An arginine on one of the target's helices is the landmark of this binding site, with several binder side chains gathered around it. The target is an archaeal chemotaxis regulator, possibly a single domain of it, and the binder is a nanobody. Every structure and outcome described here is computed, and none is measured.

Target sequence: MTRKKVMIVEDDDAVLEVLKVMLSKGNCQILVAKNGQEAIDLYRFAKPDLVLMDIELPVIDGITATKEIKKLDPNAKIIGVTAYSRSKGKHLIEAGALDIIDKPFTKKKIFQILERYTSVC

Starting nanobody: DVQLQESGGGLVQAGGSLRLSCAASGSSSGIRPTGWWRQAPGKEREFVARIISPDLIALADSVKGRFTISIDSAENTLALQMNRLKPEDTAVYYCFAADEDDYWGQGTQVTVSS

This is the structural model for those sequences.
């Protein structure tokens, strides 16, 4: 059984580093994209088991990236990670995301999401 | 402690319908089931449906247009109405509640014959 792959889509280096440190304690491979276009491209090649998607991204935003990834793979598992959950989170769910995590987040919350949606991480 | 109990599973022919229900029991303030996952033999558990807020529902793409998730306020239970069932819907269906911790039911078997 191969390791689960989790892609983090985040352009803020501080948030990215926090997520990478939190996830490093699990048994998942971590992939990183820093904008929506990179997320789409990396999804196509790597087919990650879970995507943690920020909404506010350069080039292509997270809502648009979610729509495009769902076109590539209707079964894509995309979880929003955003400070805008009340205002923009609804649009991300409508685009195909399964859940949303508010910023700031805890390690407990991140691992609850992993357990809910990847079951092996 | 919170316990979730599913009911309504069973054997049904392809094209048929089933309605699953889930109730929370035990001493817990306000914990209510909000979602359904399923696990088929030899496969990983997968998401089916979740009420994120009263006006926002997430559904797995494979069940859109066929399954409806709702809260039955008279029974204070979570329901999953499953229509136009397919053999690939065969699985154990687990009720889910989120609070500070996650709670899962023991599961109810749904079997769809061709």
């Amino acid at each position: 059984m191969t390791r689960k792959k989790v892609m983090i889509v985040e352009d803020d280096d501080a948030v990215l580093e926090v997520l990478k440190v939190m996830l490093s304690k699990g048994n998942c491979q971590i992939l990183v994209a820093k904008n929506g276009q990179e997320a789409i491209d990396l999804y196509r090649f790597a087919k990650p088991d879970l995507v943690l998607m920020d909404i506010e991204l350069p080039v292509i935003d997270g809502i648009t990236a979610t729509k495009e990834i769902k076109k590539l793979d209707p079964n894509a598992k995309i979880i929003g990670v955003t400070a805008y959950s009340r205002s923009k989170g609804k649009h991300l769910i409508e685009a195909g995301a399964l859940d949303i995590i508010d910023k700031p987040f805890t390690k407990k919350k991140i691992f609850q999401i992993l357990e809910r949606y990847t079951s092996v991480c | 402690d919170v316990q979730l109990q599913e009911s309504g599973g069973g054997l049904v022919q392809a094209g048929g319908s089933l309605r699953l229900s889930c109730a929370a029991s035990g001493s817990s303030s306000g914990i209510r089931p909000t979602g359904w996952w399923r696990q088929a033999p030899g496969k990983e558990r997968e998401f089916v449906a979740r009420i994120i807020s009263p006006d926002l529902i997430a559904l797995a793409d494979s069940v859109k247009g066929r399954f409806t998730i709702s809260i039955d306020s008279a029974e204070n239970t979570l329901a999953l109405q499953m229509n136009r069932l397919k053999p690939e819907d065969t699985a154990v269906y687990y009720c889910f509640a989120a609070d500070e911790d996650d709670y899962w039911g023991q599961g109810t078997q749904v079997t769809v014959s061709s």

Residues are numbered sequentially along each chain, without an antibody numbering scheme. The landmark is the target's Arg116, met by the binder's Trp37, Phe96 and Asp102. Elsewhere the target offers hydrophobic side chains in Ile93, Leu98 and Tyr117, and charged ones in Lys4, Lys90, Asp99 and Lys108. The nanobody reaches them with its framework and its CDR2 and CDR3 loops. Each trial applies one or two swaps to the working design, the best so far, and is compared with it.

The first trial changes the binder's Leu56 to Thr in CDR2, where the leucine rests against the target's Lys90 and Ile93. The variant is predicted to bind more tightly and becomes the working design. Threonine keeps both partners, and the binder's Ile52 now reaches the target's Asp99. A shorter, partly polar side chain may suit a spot that borders both a hydrocarbon and a charge.

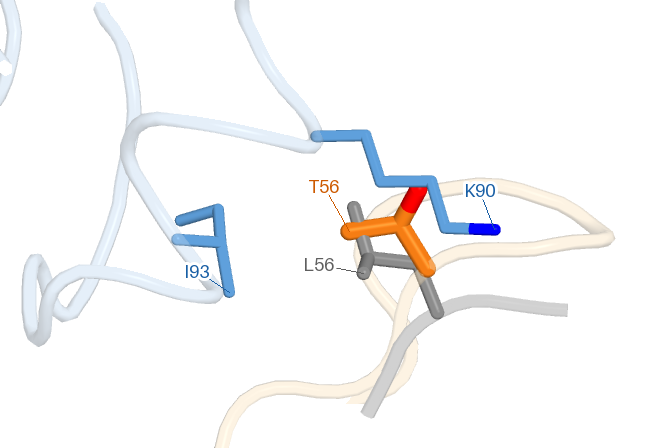
Leu56 to Thr beside Lys90 and Ile93, with the old side chain in gray, the new one in orange and target residues in blue. These views use one predicted model apiece and draw its polar contacts as dashes; the discussion ignores those that don't recur across predictions.

Trial 2 combines Arg50 to Met and Asp55 to Glu, both in CDR2. The arginine forms a salt bridge with the target's Asp99, despite sitting near the like charge of Arg116, while the aspartate only grazes Lys90. Predicted binding is much weaker, and no reliable binding arrangement emerges. Losing the salt bridge is a plausible cause, though the swaps cannot be separated.

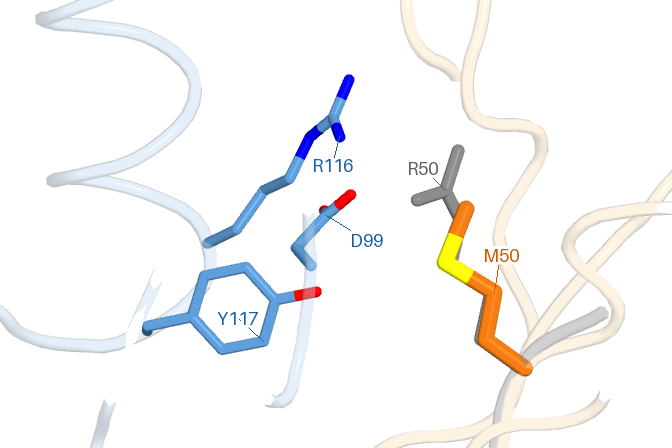
Arg50 to Met, overlaid on the earlier pose, with the target's Asp99, Arg116 and Tyr117.

Trial 3 takes Ile52 to Ala, trimming a CDR2 side chain that lies against the target's Ile93 and Asp99. This design is predicted to bind more weakly. Alanine makes no lasting contact, and Thr56 loses its hold on Lys90 and Ile93. Although Arg50 gains a hydrogen bond to the backbone of the target's Leu98, the loop seems to need bulk at 52 to stay seated.

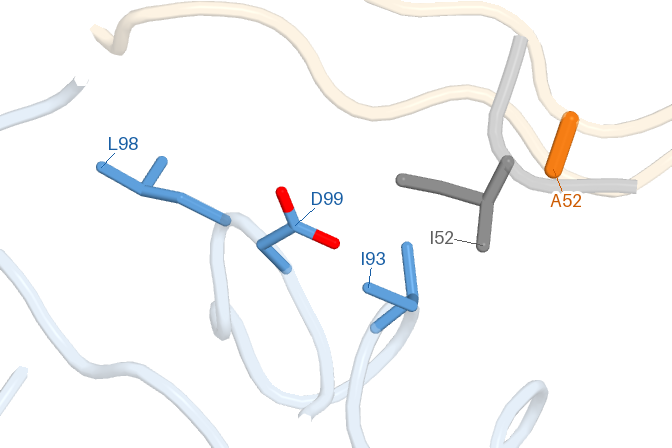
Ile52 to Ala, with the target's Ile93, Leu98 and Asp99.

In trial 4 the only swap is Arg50 to Ile, replacing the partner of the target's Asp99 with a branched hydrocarbon. The nanobody is predicted to bind far more weakly and cannot be placed with confidence. Any relief from repulsion by Arg116 is apparently worth less than what the arginine supplies.

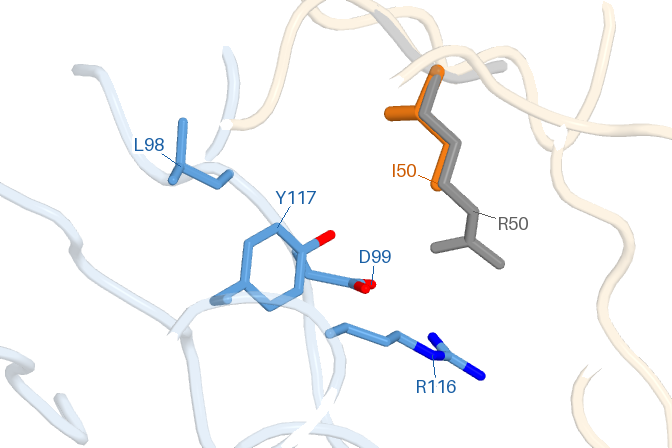
Arg50 to Ile, overlaid on the earlier pose, near the target's Leu98, Asp99, Arg116 and Tyr117.

Trial 5 pairs Arg50 to Tyr, at the same salt bridge, with Glu100 to Gln in CDR3. The glutamate hydrogen-bonds through its backbone to the target's Lys108 and Gln112. Much weaker binding is predicted, with no trustworthy pose. Tyrosine is large and can donate a hydrogen bond, but it has no charge to match Asp99. The glutamine may share the blame.

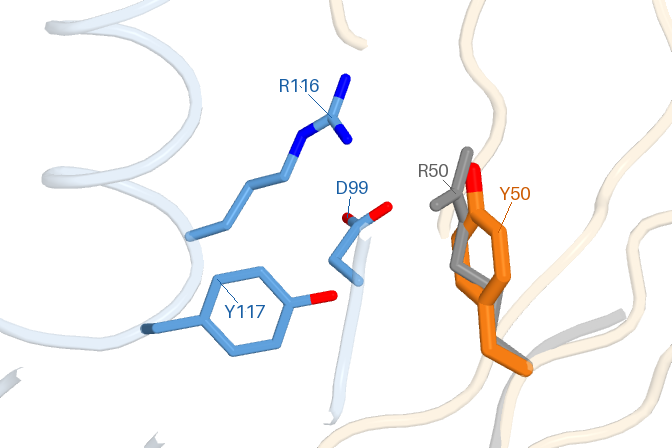
Arg50 to Tyr, overlaid on the earlier pose, with the target's Asp99, Arg116 and Tyr117.

Arg50 to Leu and Phe96 to Leu make up trial 6. These residues meet the target's Asp99 and Arg116 respectively, the phenylalanine from CDR3. The pair is predicted to bind much more weakly, and its placement is uncertain. An aromatic ring can be a good partner for arginine, but with position 50 also changed, the value of Phe96 remains untested.

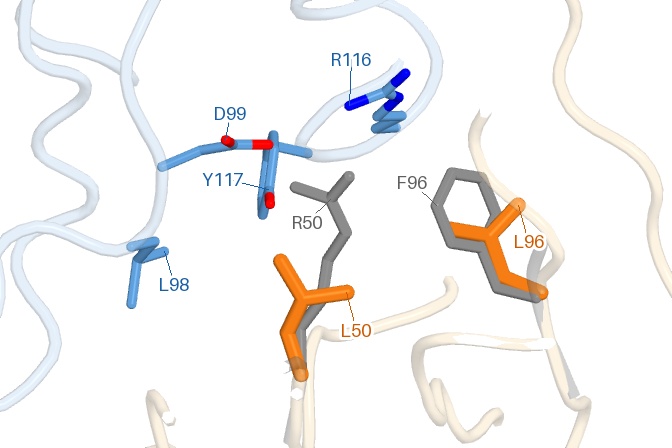
Arg50 to Leu and Phe96 to Leu, overlaid on the earlier pose, with the target's Leu98, Asp99, Arg116 and Tyr117.

Trial 7 changes Asp102 to Thr in CDR3, where the aspartate forms a salt bridge with the target's Arg116. The result is predicted to bind far more weakly. The nanobody adopts a different pose, in which Thr102 touches the target's Asn75 and hydrogen-bonds to its backbone. The negative charge probably helps fix the binder's orientation.

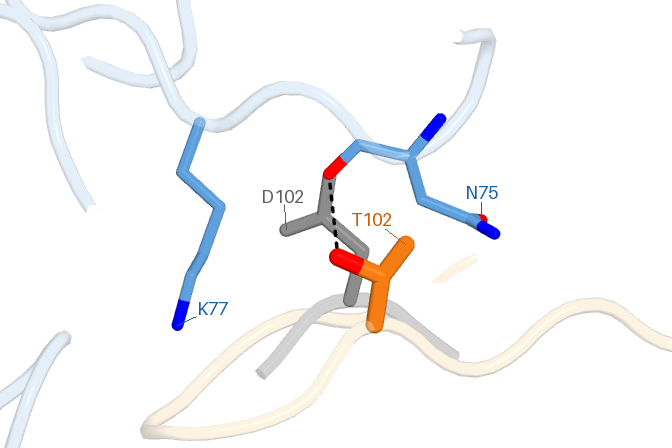
Asp102 to Thr, with the old binder overlaid on the new pose, near the target's Asn75 and Lys77.

Thr56 to Gly, in trial 8, removes the side chain that leans on the target's Lys90 and Ile93. Binding is predicted to be much weaker. Glycine keeps no dependable contact and may also loosen the loop. The earlier benefit of threonine is therefore unlikely to come from smallness alone.

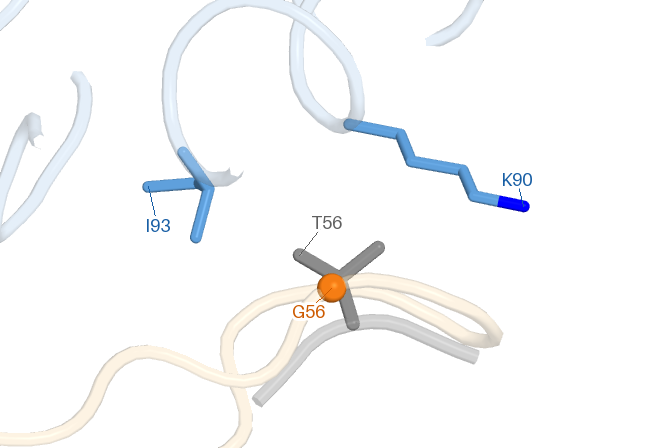
Thr56 to Gly beside the target's Lys90 and Ile93.

Trial 9 makes two CDR2 swaps, Thr56 to Leu and Ala58 to Lys. The threonine touches the target's Lys90 and Ile93, and the alanine sits against Leu98. Together they are predicted to bind far more weakly. Leu56 keeps its partners, and Lys58 contacts Ile93 and Leu98, with a hydrogen bond to the Ile93 backbone. However, the binder's Trp37, Ile52 and Asp61 lose their packing against Arg116, Asp99 and Pro74 respectively. The long lysine may nudge the surfaces apart, adding to the known cost of leucine.

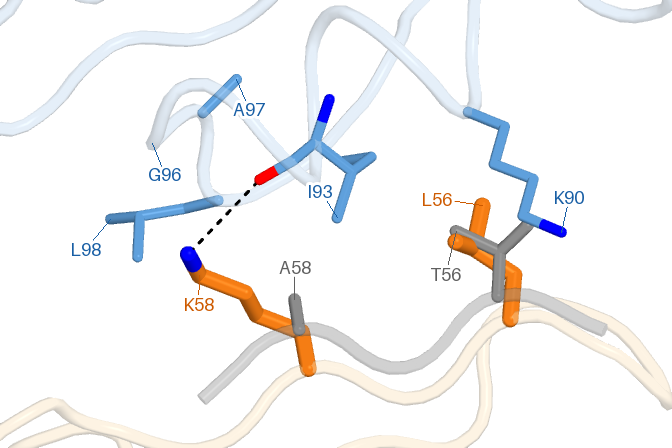
Ala58 to Lys and Thr56 to Leu, with the target's Lys90, Ile93 and Leu98.

Trial 10 tries Ile52 to Trp, at the contact with the target's Ile93 and Asp99, along with Ala58 to Asp, next to Leu98. The variant is predicted to bind much more weakly, and no convincing complex forms. Tryptophan may be too bulky, or aspartate may be ill-suited to a hydrophobic neighbour.

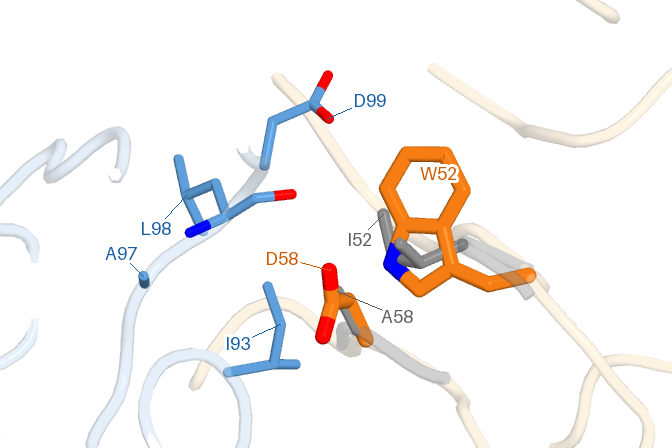
Ile52 to Trp and Ala58 to Asp, overlaid on the earlier pose, with the target's Ile93, Ala97, Leu98 and Asp99.

Trial 11 joins Ile52 to Phe with Glu100 to Asp. The isoleucine contacts the target's Ile93 and Asp99, and the glutamate's backbone bonds to Lys108 and Gln112. This combination is predicted to bind more tightly, so both swaps enter the working design. The new residues keep the same partners, and Asp102 settles against Gln112, although Trp37 eases away from Arg116 and Ala58 from Leu98. The ring may cover Ile93 better, or the shorter acid may seat CDR3 better, but neither can be credited alone.

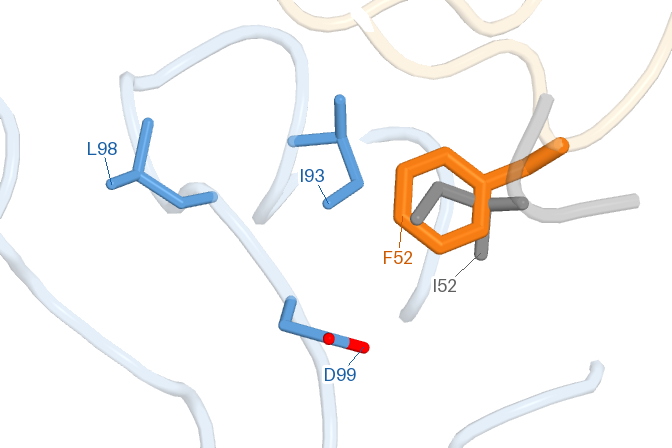
Ile52 to Phe, with the target's Ile93, Leu98 and Asp99.

Ala58 to Lys and Asp102 to Leu come together in trial 12. The alanine now only brushes the target's Ile93, Ala97 and Leu98, while the aspartate touches Gln112 and pairs with Arg116. Far weaker binding is predicted, without a dependable pose. Leucine cannot form the salt bridge, which fits the threonine result, though the lysine may contribute too.

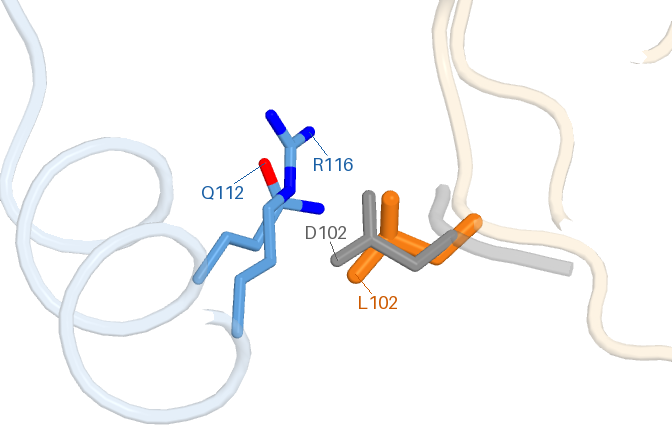
Asp102 to Leu, overlaid on the earlier pose, beside the target's Gln112 and Arg116.

Trial 13 swaps Ile57 to Thr, at a CDR2 position that only skims the target's Ile93. The design is predicted to bind more weakly. Threonine is just as peripheral, and over in CDR3, Asp102 loses its contact with Gln112. The local contacts do not explain this result.

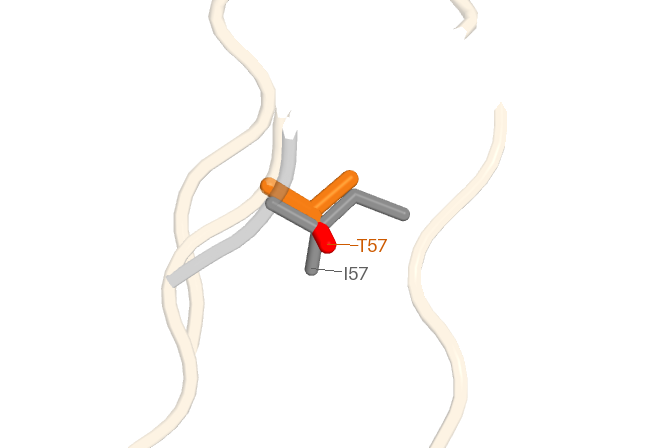
Ile57 to Thr, with no target residue close enough to be drawn.

Trial 14 puts a neutral amide at the salt bridge with the target's Asp99, changing Arg50 to Gln. It is predicted to bind much more weakly, with no clear placement on the target. Polarity alone does not seem to substitute for arginine.

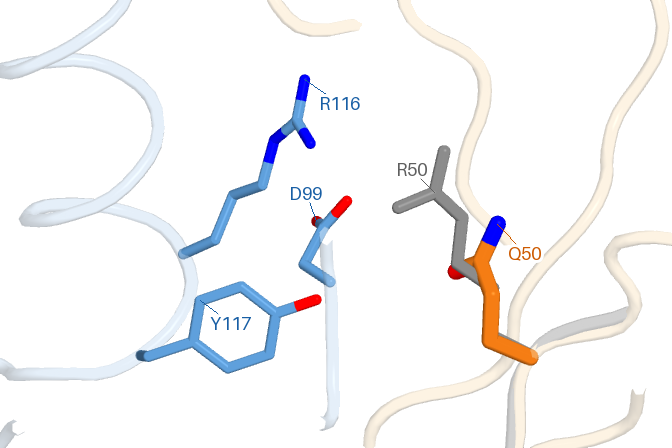
Arg50 to Gln, overlaid on the earlier pose, with the target's Asp99, Arg116 and Tyr117.

In trial 15, Arg50 to Lys keeps a positive charge opposite the target's Asp99, while Ala98 to Gly removes a CDR3 methyl group that lightly touches Arg116. The prediction is far weaker binding and an unresolved pose. Arginine's reach and its flat, hydrogen-bonding tip may matter beyond charge, but added flexibility from the glycine could also be responsible.

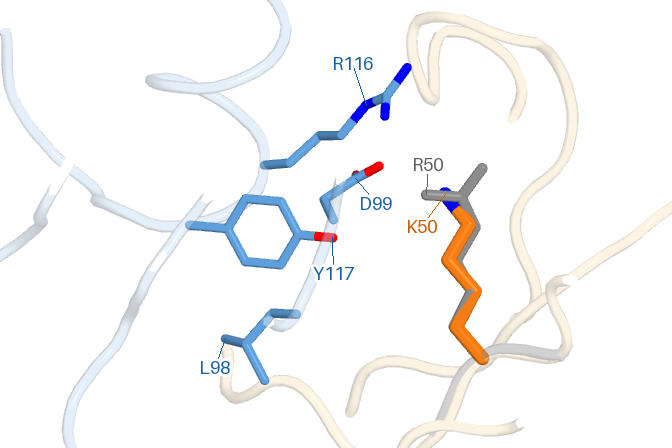
Arg50 to Lys, overlaid on the earlier pose, near the target's Leu98, Asp99, Arg116 and Tyr117.

Trial 16 repeats Thr56 to Leu and Ala58 to Lys, now with Phe52 and Asp100 present. The threonine rests on the target's Lys90 and Ile93, and the alanine grazes Ile93, Ala97 and Leu98. The variant is predicted to bind more weakly, by a smaller margin than in trial 9. Leu56 holds the same partners and Lys58 lies against Ile93 and Leu98, but Asp102 slips off Gln112. Extra contact in CDR2 may again come at the expense of fit elsewhere.

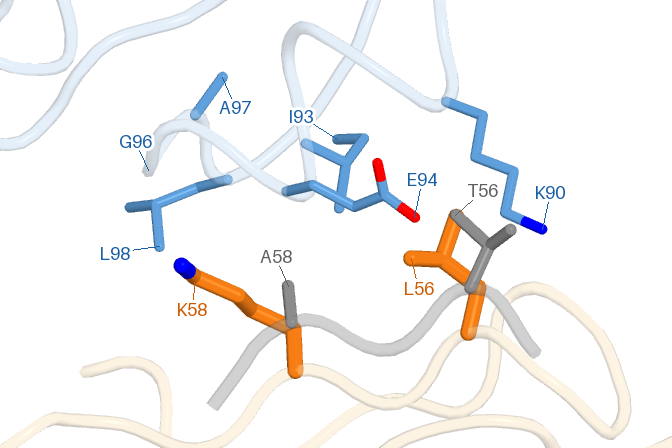
Thr56 to Leu and Ala58 to Lys, with the target's Lys90, Ile93, Ala97 and Leu98.

Trial 17 changes Asp100 to Gln, at the CDR3 residue whose backbone bonds to the target's Lys108 and Gln112. Weaker binding is predicted. The bond to Gln112 survives, but the one to Lys108 is lost. An acidic side chain, whether glutamate or aspartate, may help draw that lysine toward the loop.

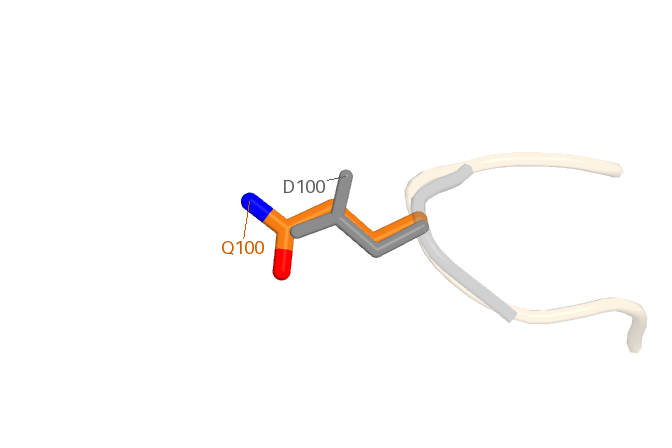
Asp100 to Gln, with no target residue close enough to be drawn.

Ala98 to Ser, in trial 18, adds a hydroxyl to the binder side chain that just brushes the target's Arg116. The nanobody is predicted to bind more tightly, and serine joins the working design. Ser98 forms a hydrogen bond with Arg116. The gain probably comes from giving the arginine an acceptor while adding very little bulk.

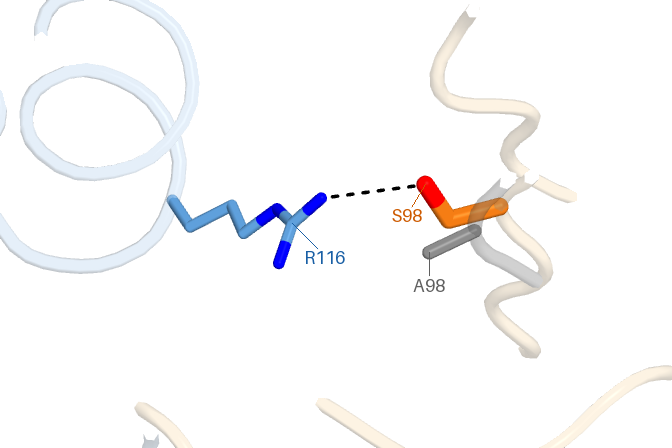
Ala98 to Ser beside the target's Arg116.

Trial 19 takes Asp101 to Phe in CDR3, where the aspartate makes a salt bridge with the target's Lys108. This variant is predicted to bind more weakly. The ring makes only glancing contact with Lys108 and Gln112, and Asp102 loses its contact with Gln112. Hydrophobic bulk appears to be a poor exchange for a charge pair here.

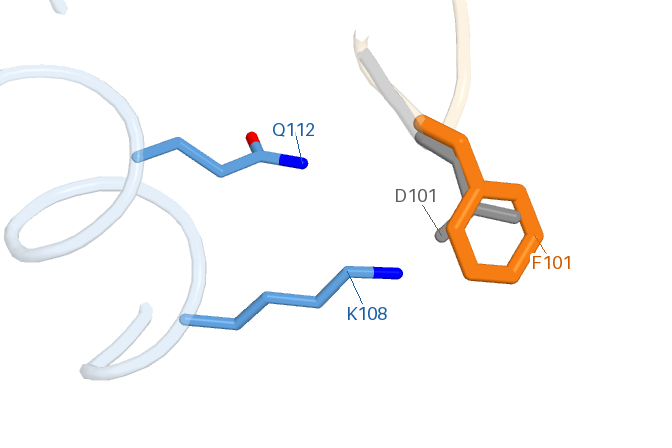
Asp101 to Phe, with the target's Lys108 and Gln112.

The best design overall comes from trial 18 and carries Ile52 to Phe, Leu56 to Thr, Ala98 to Ser and Glu100 to Asp. It is predicted to bind much more tightly than the starting nanobody, with a confidently modelled interface.

Final nanobody: DVQLQESGGGLVQAGGSLRLSCAASGSSSGIRPTGWWRQAPGKEREFVARIFSPDTIALADSVKGRFTISIDSAENTLALQMNRLKPEDTAVYYCFASDDDDYWGQGTQVTVSS

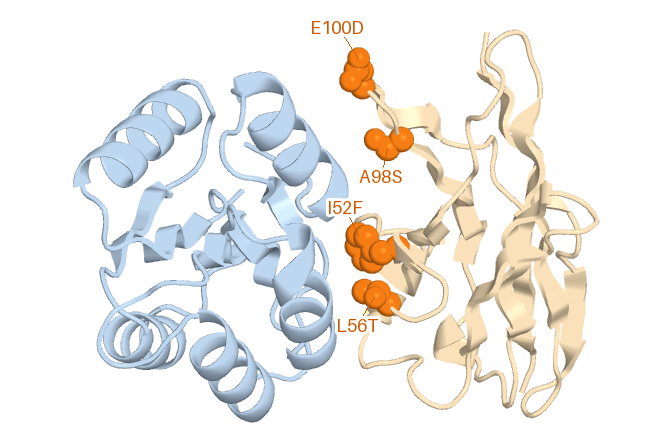
The whole final complex, with the target in pale blue, the binder in pale orange and the side chains that differ from the start as orange spheres.

For this target, the predictions favor matched charges above all: arginine at binder position 50 for the target's Asp99, and aspartate at 102 for Arg116. A small hydrogen-bond acceptor at 98, serine, gives Arg116 further support, with Phe96 alongside. Acidic residues at 100 and 101 suit the stretch facing Lys108 and Gln112. In CDR2, the target's Ile93 is best served by a sizeable hydrophobic side chain at 52, here phenylalanine, and a compact threonine at 56, while Asp55 pairs with Lys90 in the final model.

The framework supplies the rest, although no trial tests it. Trp37 and Phe47 cover the target's Tyr117, with Phe47 also on Leu98. Trp37 and Arg45 bond to the backbone of Arg116 and Glu115 respectively, Glu44 meets Lys4 and Ser119, and Asp61 rests on Pro74.

The predictions argue against replacing Arg50, neutralizing the CDR3 acids, stripping the side chain from 52 or 56, or exchanging Ile57 for threonine. They also lean against a charge at 58, though that appears only alongside other swaps. What they favor is keeping the charge pairs intact and making modest adjustments of shape and hydrogen bonding around them.